User: An arginine on a helix of the target, a bacterial bleomycin resistance protein, hydrogen-bonds to the light-chain backbone of my antibody Fv. How do mutations around this site fare?

Target: MTNFIQVTPFLHVRDLEAALTFFVDLLGFDVPYRQPGYAYVHRETVGFRLLQAEEDSLAPKGAGGFAYYIDVRDVDAVVAELKPRLAALPPEDVHGPVDQGYGQREFMVRAPDGGLLVFGQAIAR

Starting Fv: VH: EVQLVESGGGLIQPGGSLRLSCAASGLKIRRYIIHWVRQAPGKGLEWVSVLFISGSISYADSVKGRFTISRNNSKNTLYLQMNSLRAEDTAIYYCARTSYASLDSWGQGTLVTVSS VL: DIQMTQSPSSVSASVGDRVTITCRASQGINKYLAWYQQKPGKAPQLLIYATSTLYSGVPPRFSGSGSGTDFTLTITSLQPEDFASYYCQQAYNPSDYTFGGGTKVEIK

Here is the predicted structure of the unmutated complex.
């Protein structure tokens, strides 16, 4: 039995309610824990810790951020589930699916504070 | 405490226009997906329109081209402009916020009656 | 357009009874199914979201189950305050929400 279980990145967000709308209402995550200024969102083995930051402590929207790669067994199933929901986002925040030259089929969604979620499935080259 | 209060309903002749308002308190409407849902007297619930956080909009086919959803963020108020009203538009109109991918907060509704 | 077929349209029951309401979607809607309770003259209230998760303050005698296209709301011991209308709703496509036709639960 291994001692290390998983990593759950902190995402610094300007508005916790908007971030919860993104993860919960659009991406179908659960909220196992929430308090003022903080929420843990989770779906299967994937989780994020949403921490509300002061307005001035974040980069300008769209200036970039970390990318988070979520390995999935079937990216086309992710697309089929999420497509009607992602109509709520600006078109420039949703990309793919696309087959990449490094052997991954990827579907990408930009979070409100600029972080990129990449859903990736290994494919034959 | 989250509250949504609809207003602007009334009696109108077919072909007329009304604007409904949904005033919010305890939340900022620009941060939530908000819907209009209606219920004809003695009937079930019917979805009407959605305004997404991005500003994207969708309408039920039965109201497309006649109804316009909008918001004023500084007044924290959602609107439904209803034109070319028909008898079948007679209903109680609710605004409702999405949370947990479901409509968790509803207003009390405002009655629209379209009758000669 | 995703059609939601809800049955029965009404049920007469006594306090303490077990009541079961079913809802069928015309296509797969994953877990995105909600249940609402509506009392006469009042707005609907959320009971259950994501098929089986009870909304805050909802008594544990309410439960939801199902997946894909077939869903069930169960009240395990009907109470006087449970006489109301119940609606299912697919929340899979937020650009075109649809509701079931409703079930009126009446005192026998």
């Amino acid at each position: 039995m291994t001692n290390f279980i998983q990593v759950t990145p902190f995402l610094h967000v300007r508005d916790l309610e908007a971030a919860l709308t993104f993860f919960v209402d659009l991406l179908g995550f659960d909220v196992p824990y929430r308090q003022p200024g903080y929420a843990y969102v989770h779906r299967e083995t994937v989780g994020f810790r949403l921490l509300q930051a002061e307005e001035d402590s974040l980069a300008p929207k769209g200036a970039g951020g970390f990318a988070y790669y979520i390995d999935v067994r079937d990216v086309d199933a992710v697309v089929a589930e999420l497509k009607p929901r992602l109509a709520a986002l600006p078109p420039e925040d949703v990309h793919g699916p696309v087959d990449q030259g490094y052997g991954q089929r990827e579907f990408m969604v930009r979070a409100p504070d600029g972080g990129l979620l990449v859903f990736g499935q290994a494919i034959a080259r | 405490e989250v509250q949504l209060v609809e207003s602007g309903g009334g009696l109108i002749q077919p072909g007329g226009s009304l604007r409904l308002s949904c005033a919010a308190s305890g939340l900022k409407i620009r941060r939530y997906i908000i819907h209009w849902v209606r219920q004809a007297p003695g009937k079930g619930l019917e979805w009407v329109s959605v305004l997404f956080i991005s500003g994207s909009i969708s309408y039920a086919d039965s109201v497309k081209g006649r109804f316009t959803i909008s918001r004023n963020n500084s007044k924290n108020t959602l609107y439904l402009q209803m034109n070319s009203l028909r008898a079948e538009d007679t209903a109680i109109y609710y605004c409702a916020r999405t949370s947990y991918a479901s409509l968790d907060s509803w207003g009390q509704g405002t009655l629209v009656t379209v009758s000669s | 357009d995703i059609q939601m077929t809800q049955s029965p349209s009404s049920v007469s029951a006594s306090v303490g009874d077990r009541v079961t309401i079913t809802c069928r979607a015309s296509q797969g809607i994953n877990k995105y199914l909600a249940w609402y309770q509506q009392k006469p003259g009042k707005a609907p209230q959320l009971l259950i979201y994501a098929t089986s998760t009870l909304y805050s303050g909802v008594p544990p005698r309410f439960s939801g189950s199902g997946s894909g296209t077939d869903f069930t709301l169960t009240i395990t011991s009907l109470q006087p305050e449970d006489f109301a209308s119940y609606y299912c709703q697919q929340a899979y496509n937020p650009s075109d929400y649809t509701f079931g036709g409703g079930t009126k639960v009446e005192i026998k």

Reply: The structures and every change in binding described here are computed, and no measurement confirms them. That arginine is target R85. Numbering runs sequentially along each chain and follows no antibody scheme.

User: What does heavy-chain Y32E do?

Reply: The tyrosine lies against target E17 and hydrogen-bonds to it. The mutant is strongly disfavored by the calculation. No reliable pose emerges, but a glutamate would probably be repelled by E17.

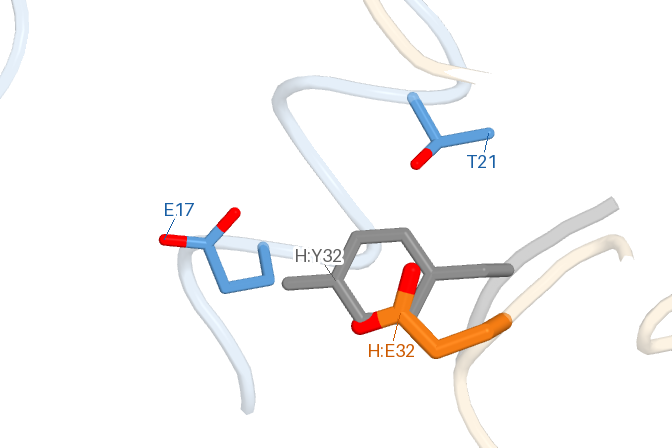
Heavy-chain Y32E near target E17 and T21, with the old side chain gray, the new one orange and target residues blue. Dashes in these pictures mark polar contacts in a single prediction; only those that persist from model to model count as bonds in the text.

User: And heavy-chain Y32W with light-chain Y92W?

Reply: The heavy-chain tyrosine meets target E17, while the light-chain one touches E81 and P84 and hydrogen-bonds to the A80 backbone and, through its own backbone, R85. Predicted binding is greatly reduced. The tryptophans may be too bulky, but the pose is uncertain and neither is tested alone.

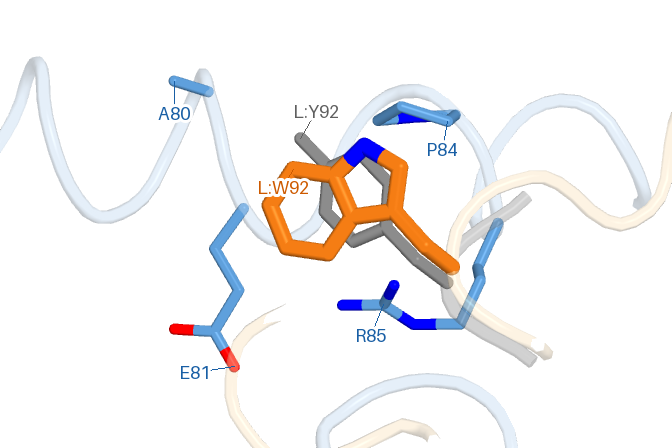
Light-chain Y92W beside target A80, E81, P84 and R85.

User: What about light-chain Y32I?

Reply: This tyrosine rests on target G28, E81 and R85, hydrogen-bonding to E81. Its replacement is computed to be very unfavorable. There is no dependable pose; isoleucine presumably substitutes for neither the flat ring nor the hydroxyl.

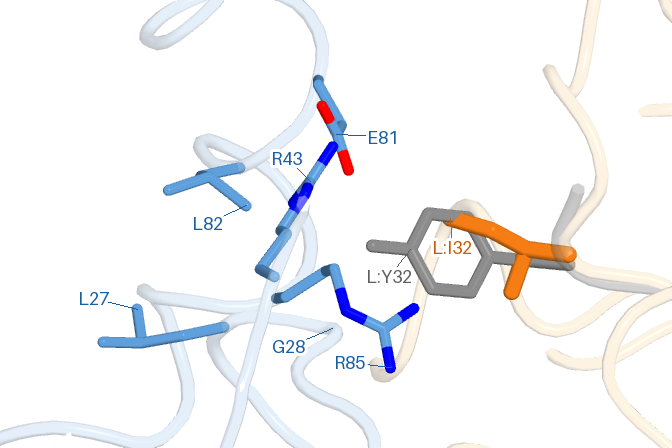
Light-chain Y32I, overlaid on the earlier pose, near target G28, E81 and R85.

User: Light-chain N30Y?

Reply: The asparagine contacts target E81. Predicted binding is improved, and this mutant becomes the running best. Tyrosine meets the same glutamate, perhaps covering more of it with its ring.

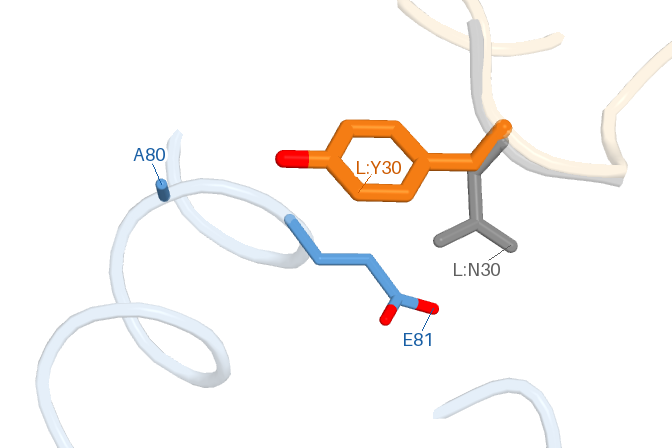
Light-chain N30Y beside target A80 and E81.

User: Suppose light-chain Y92R and S95L are added.

Reply: Y92 engages target A80, E81, P84 and R85, while S95 only grazes P84 and A87. The calculation strongly disfavors the pair. Arginine hydrogen-bonds to the target backbone at A80 and E81, and leucine reaches A87. Losing the ring against E81 may outweigh these contacts, though the mutations cannot be separated.

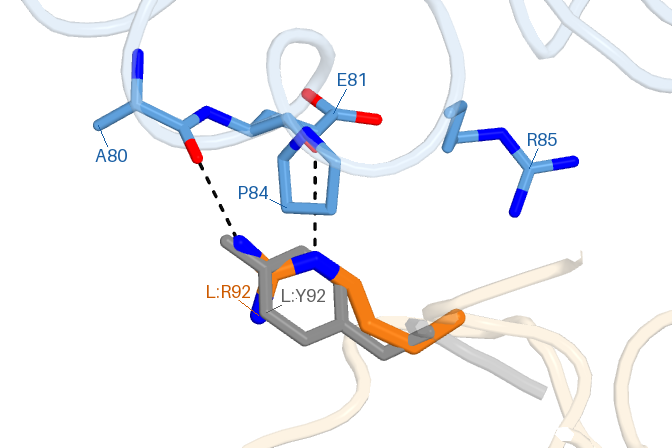
Light-chain Y92R with target A80, E81, P84 and R85.

User: How does heavy-chain S54D fare?

Reply: The serine hydrogen-bonds to the backbone of target A88 and touches P90. Predicted binding is reduced. Aspartate merely skims this stretch, and heavy-chain Y32 loses its bond to target E17. The spot may need a hydrogen-bond donor, which a carboxylate lacks.

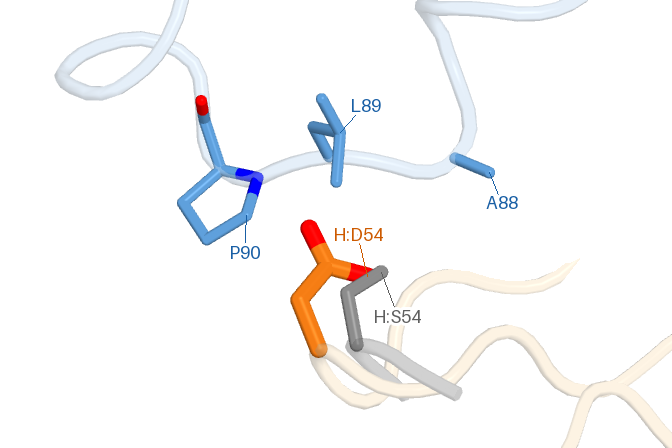
Heavy-chain S54D near target A88, L89 and P90.

User: And heavy-chain F52L?

Reply: The phenylalanine sits against target A88. This mutant is computed to be highly unfavorable. Leucine still reaches A88, but the Fv shifts, losing heavy-chain packing against target T21 and a hydrogen bond to E17. The ring may help seat the heavy chain.

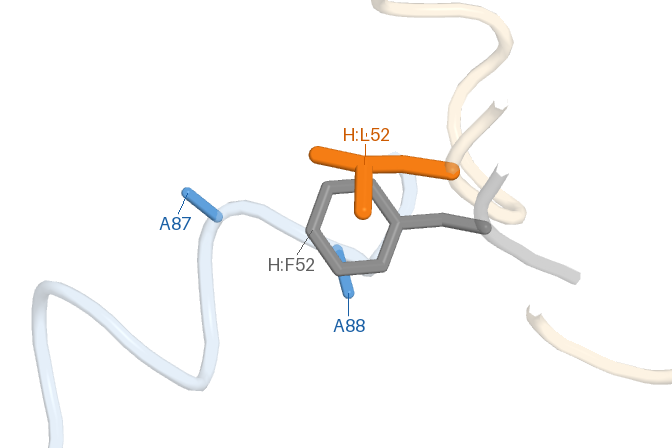
Heavy-chain F52L beside target A87 and A88.

User: What of heavy-chain F52Y with S99L?

Reply: F52 contacts target A88, and S99 brushes target D25. Together the mutations are disfavored by the calculation. Tyrosine keeps the A88 contact, leucine makes only glancing ones, and heavy-chain Y32 loses its bond to target E17. Either mutation could be responsible.

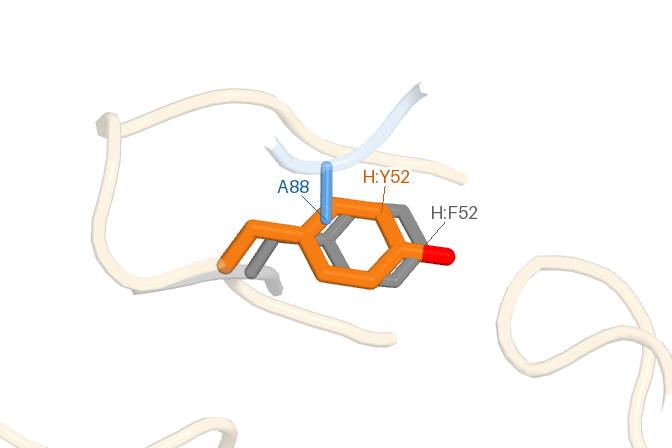
Heavy-chain F52Y next to target A88.

User: Light-chain Y92I?

Reply: The tyrosine lies along target E81 and P84, with hydrogen bonds to A80 and R85. Predicted binding is sharply reduced. No trustworthy pose results, but this single mutation suggests that a branched aliphatic side chain fits the helix poorly.

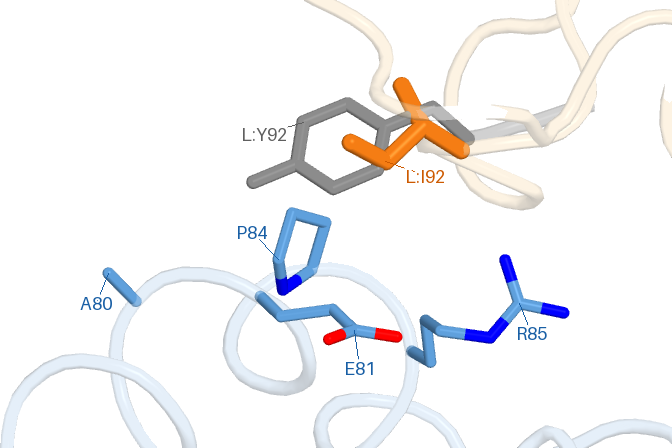
Light-chain Y92I, overlaid on the earlier pose, with target A80, E81, P84 and R85.

User: What happens with heavy-chain Y100W?

Reply: The tyrosine touches target V24 and V31, and its backbone hydrogen-bonds to D25. The calculation strongly disfavors tryptophan. It keeps the D25 and V31 contacts but loses V24, and heavy-chain I33 leaves target T21. The larger ring may disturb the neighboring fit.

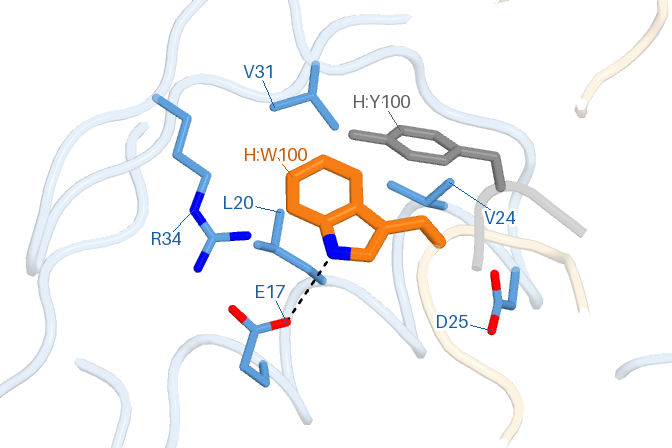
Heavy-chain Y100W among target V24, D25, V31 and R34.

User: Heavy-chain R31S?

Reply: The arginine forms a salt bridge with target D15, touches E17 and bonds through its backbone to T21. The mutation is computed to be favorable and joins light-chain N30Y in the running best. Serine hydrogen-bonds to D15 and keeps E17 and T21, while both it and heavy-chain I53 now reach target A18. A smaller residue probably lets the loops settle closer.

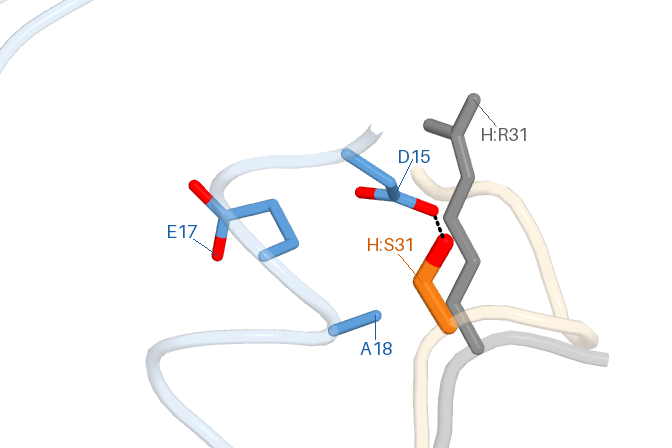
Heavy-chain R31S beside target D15, E17 and A18.

User: How about light-chain P94L?

Reply: The proline leans on target R85. Predicted binding is essentially unchanged, so the running best keeps proline. Leucine adds target L26 while heavy-chain T98 loses target D25, possibly an even trade.

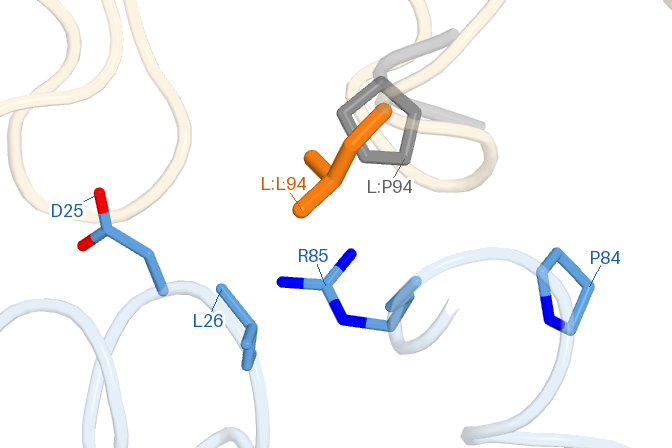
Light-chain P94L near target D25, L26, P84 and R85.

User: And light-chain Y30W with Y92S?

Reply: Both tyrosines touch target E81, and Y92 also meets P84 and the A80 backbone. The pair is disfavored by the calculation. Tryptophan spreads over target A77, A80 and E81, but serine offers only a backbone bond to R85. The added coverage may not repay the lost Y92 contacts, though neither effect is isolated.

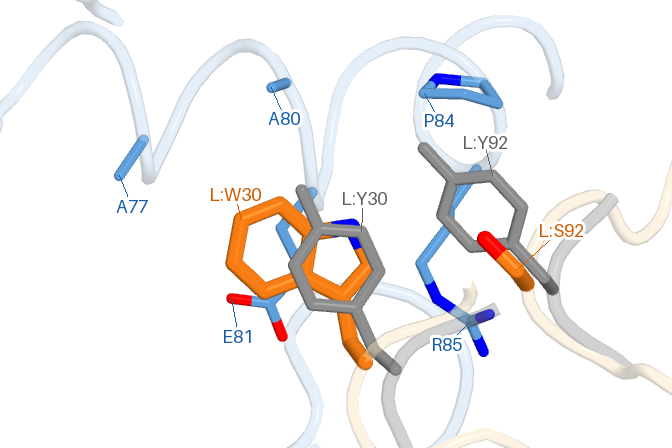
Light-chain Y30W and Y92S with target A77, A80, E81, P84 and R85.

User: Light-chain Y30K?

Reply: The ring rests against target E81. Predicted binding is greatly reduced. Lysine still touches E81 but forms no salt bridge, and light-chain K31 loses its bond to the target G28 backbone. Ring packing seems to matter more here than opposite charge.

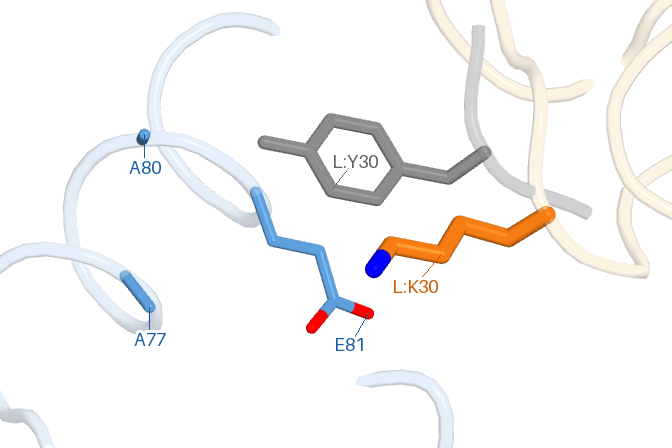
Light-chain Y30K near target A77, A80 and E81.

User: What about heavy-chain Y100E with light-chain Y30S?

Reply: Y100 bonds through its backbone to target D25, and Y30 covers target E81. The combination is computed to be very unfavorable. With no credible pose, repulsion from D25 and lost packing against E81 both remain guesses.

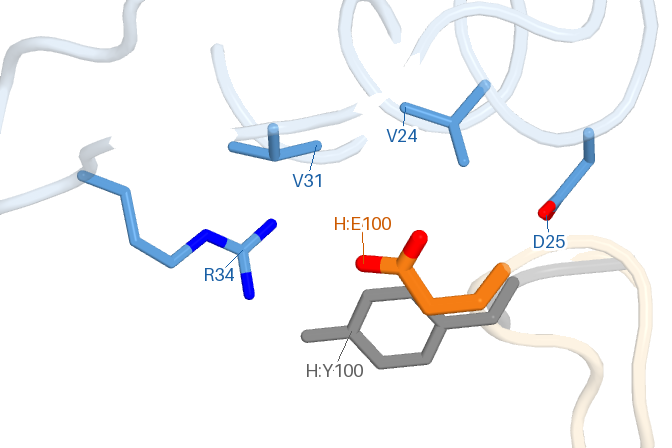
Heavy-chain Y100E among target V24, D25, V31 and R34.

User: Heavy-chain I34M with S56Y?

Reply: I34 has no consistent target contact, and S56 hardly reaches target A87 and A88. Predicted binding is improved, and both mutations enter the running best. Tyrosine settles against A88 and heavy-chain F52 gains target L26, although heavy-chain S54 loses target P90. The new ring is a plausible cause, but methionine, still without steady contact, could help indirectly.

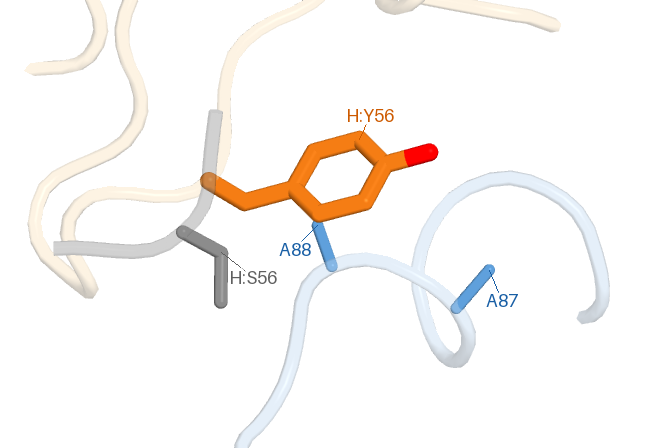
Heavy-chain S56Y beside target A87 and A88.

User: Which design is best overall?

Reply: The one carrying light-chain N30Y and heavy-chain R31S, I34M and S56Y. Its predicted binding is greatly improved over the start, and its interface is modelled with confidence.

Final Fv: VH: EVQLVESGGGLIQPGGSLRLSCAASGLKIRSYIMHWVRQAPGKGLEWVSVLFISGYISYADSVKGRFTISRNNSKNTLYLQMNSLRAEDTAIYYCARTSYASLDSWGQGTLVTVSS VL: DIQMTQSPSSVSASVGDRVTITCRASQGIYKYLAWYQQKPGKAPQLLIYATSTLYSGVPPRFSGSGSGTDFTLTITSLQPEDFASYYCQQAYNPSDYTFGGGTKVEIK

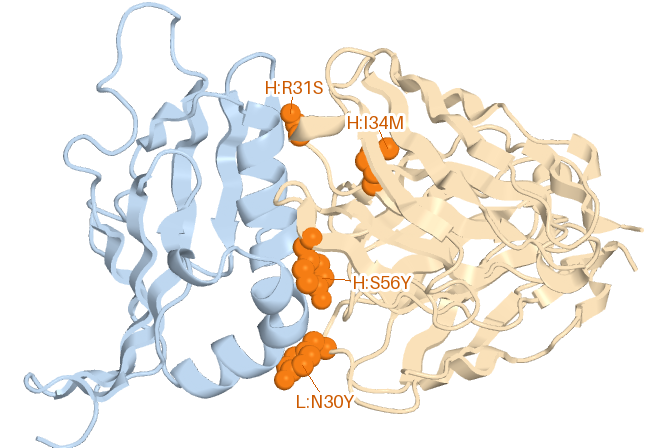
The final complex, with the target pale blue, the binder pale orange and side chains that differ from the start as orange spheres.

User: So what does this target want from a binder?

Reply: The predictions favor aromatic rings against its helices: light-chain tyrosines at 30, 32 and 92 around target E81, P84 and R85, heavy-chain Y32 at target E17, and heavy-chain F52, perhaps with Y56, at target A88. Heavy-chain Y100 meets target V31, while binder backbone hydrogen bonds hold target D25 and R85. At heavy-chain 31 and 54, the predictions prefer small serines, which bond to target D15 and the A88 backbone respectively.

They argue against acidic residues at heavy-chain 32 and 54, tryptophan at heavy-chain 100, and trading interface rings for aliphatic or charged side chains. Although the site is rich in acids, close fit appears to count for more than positive charge.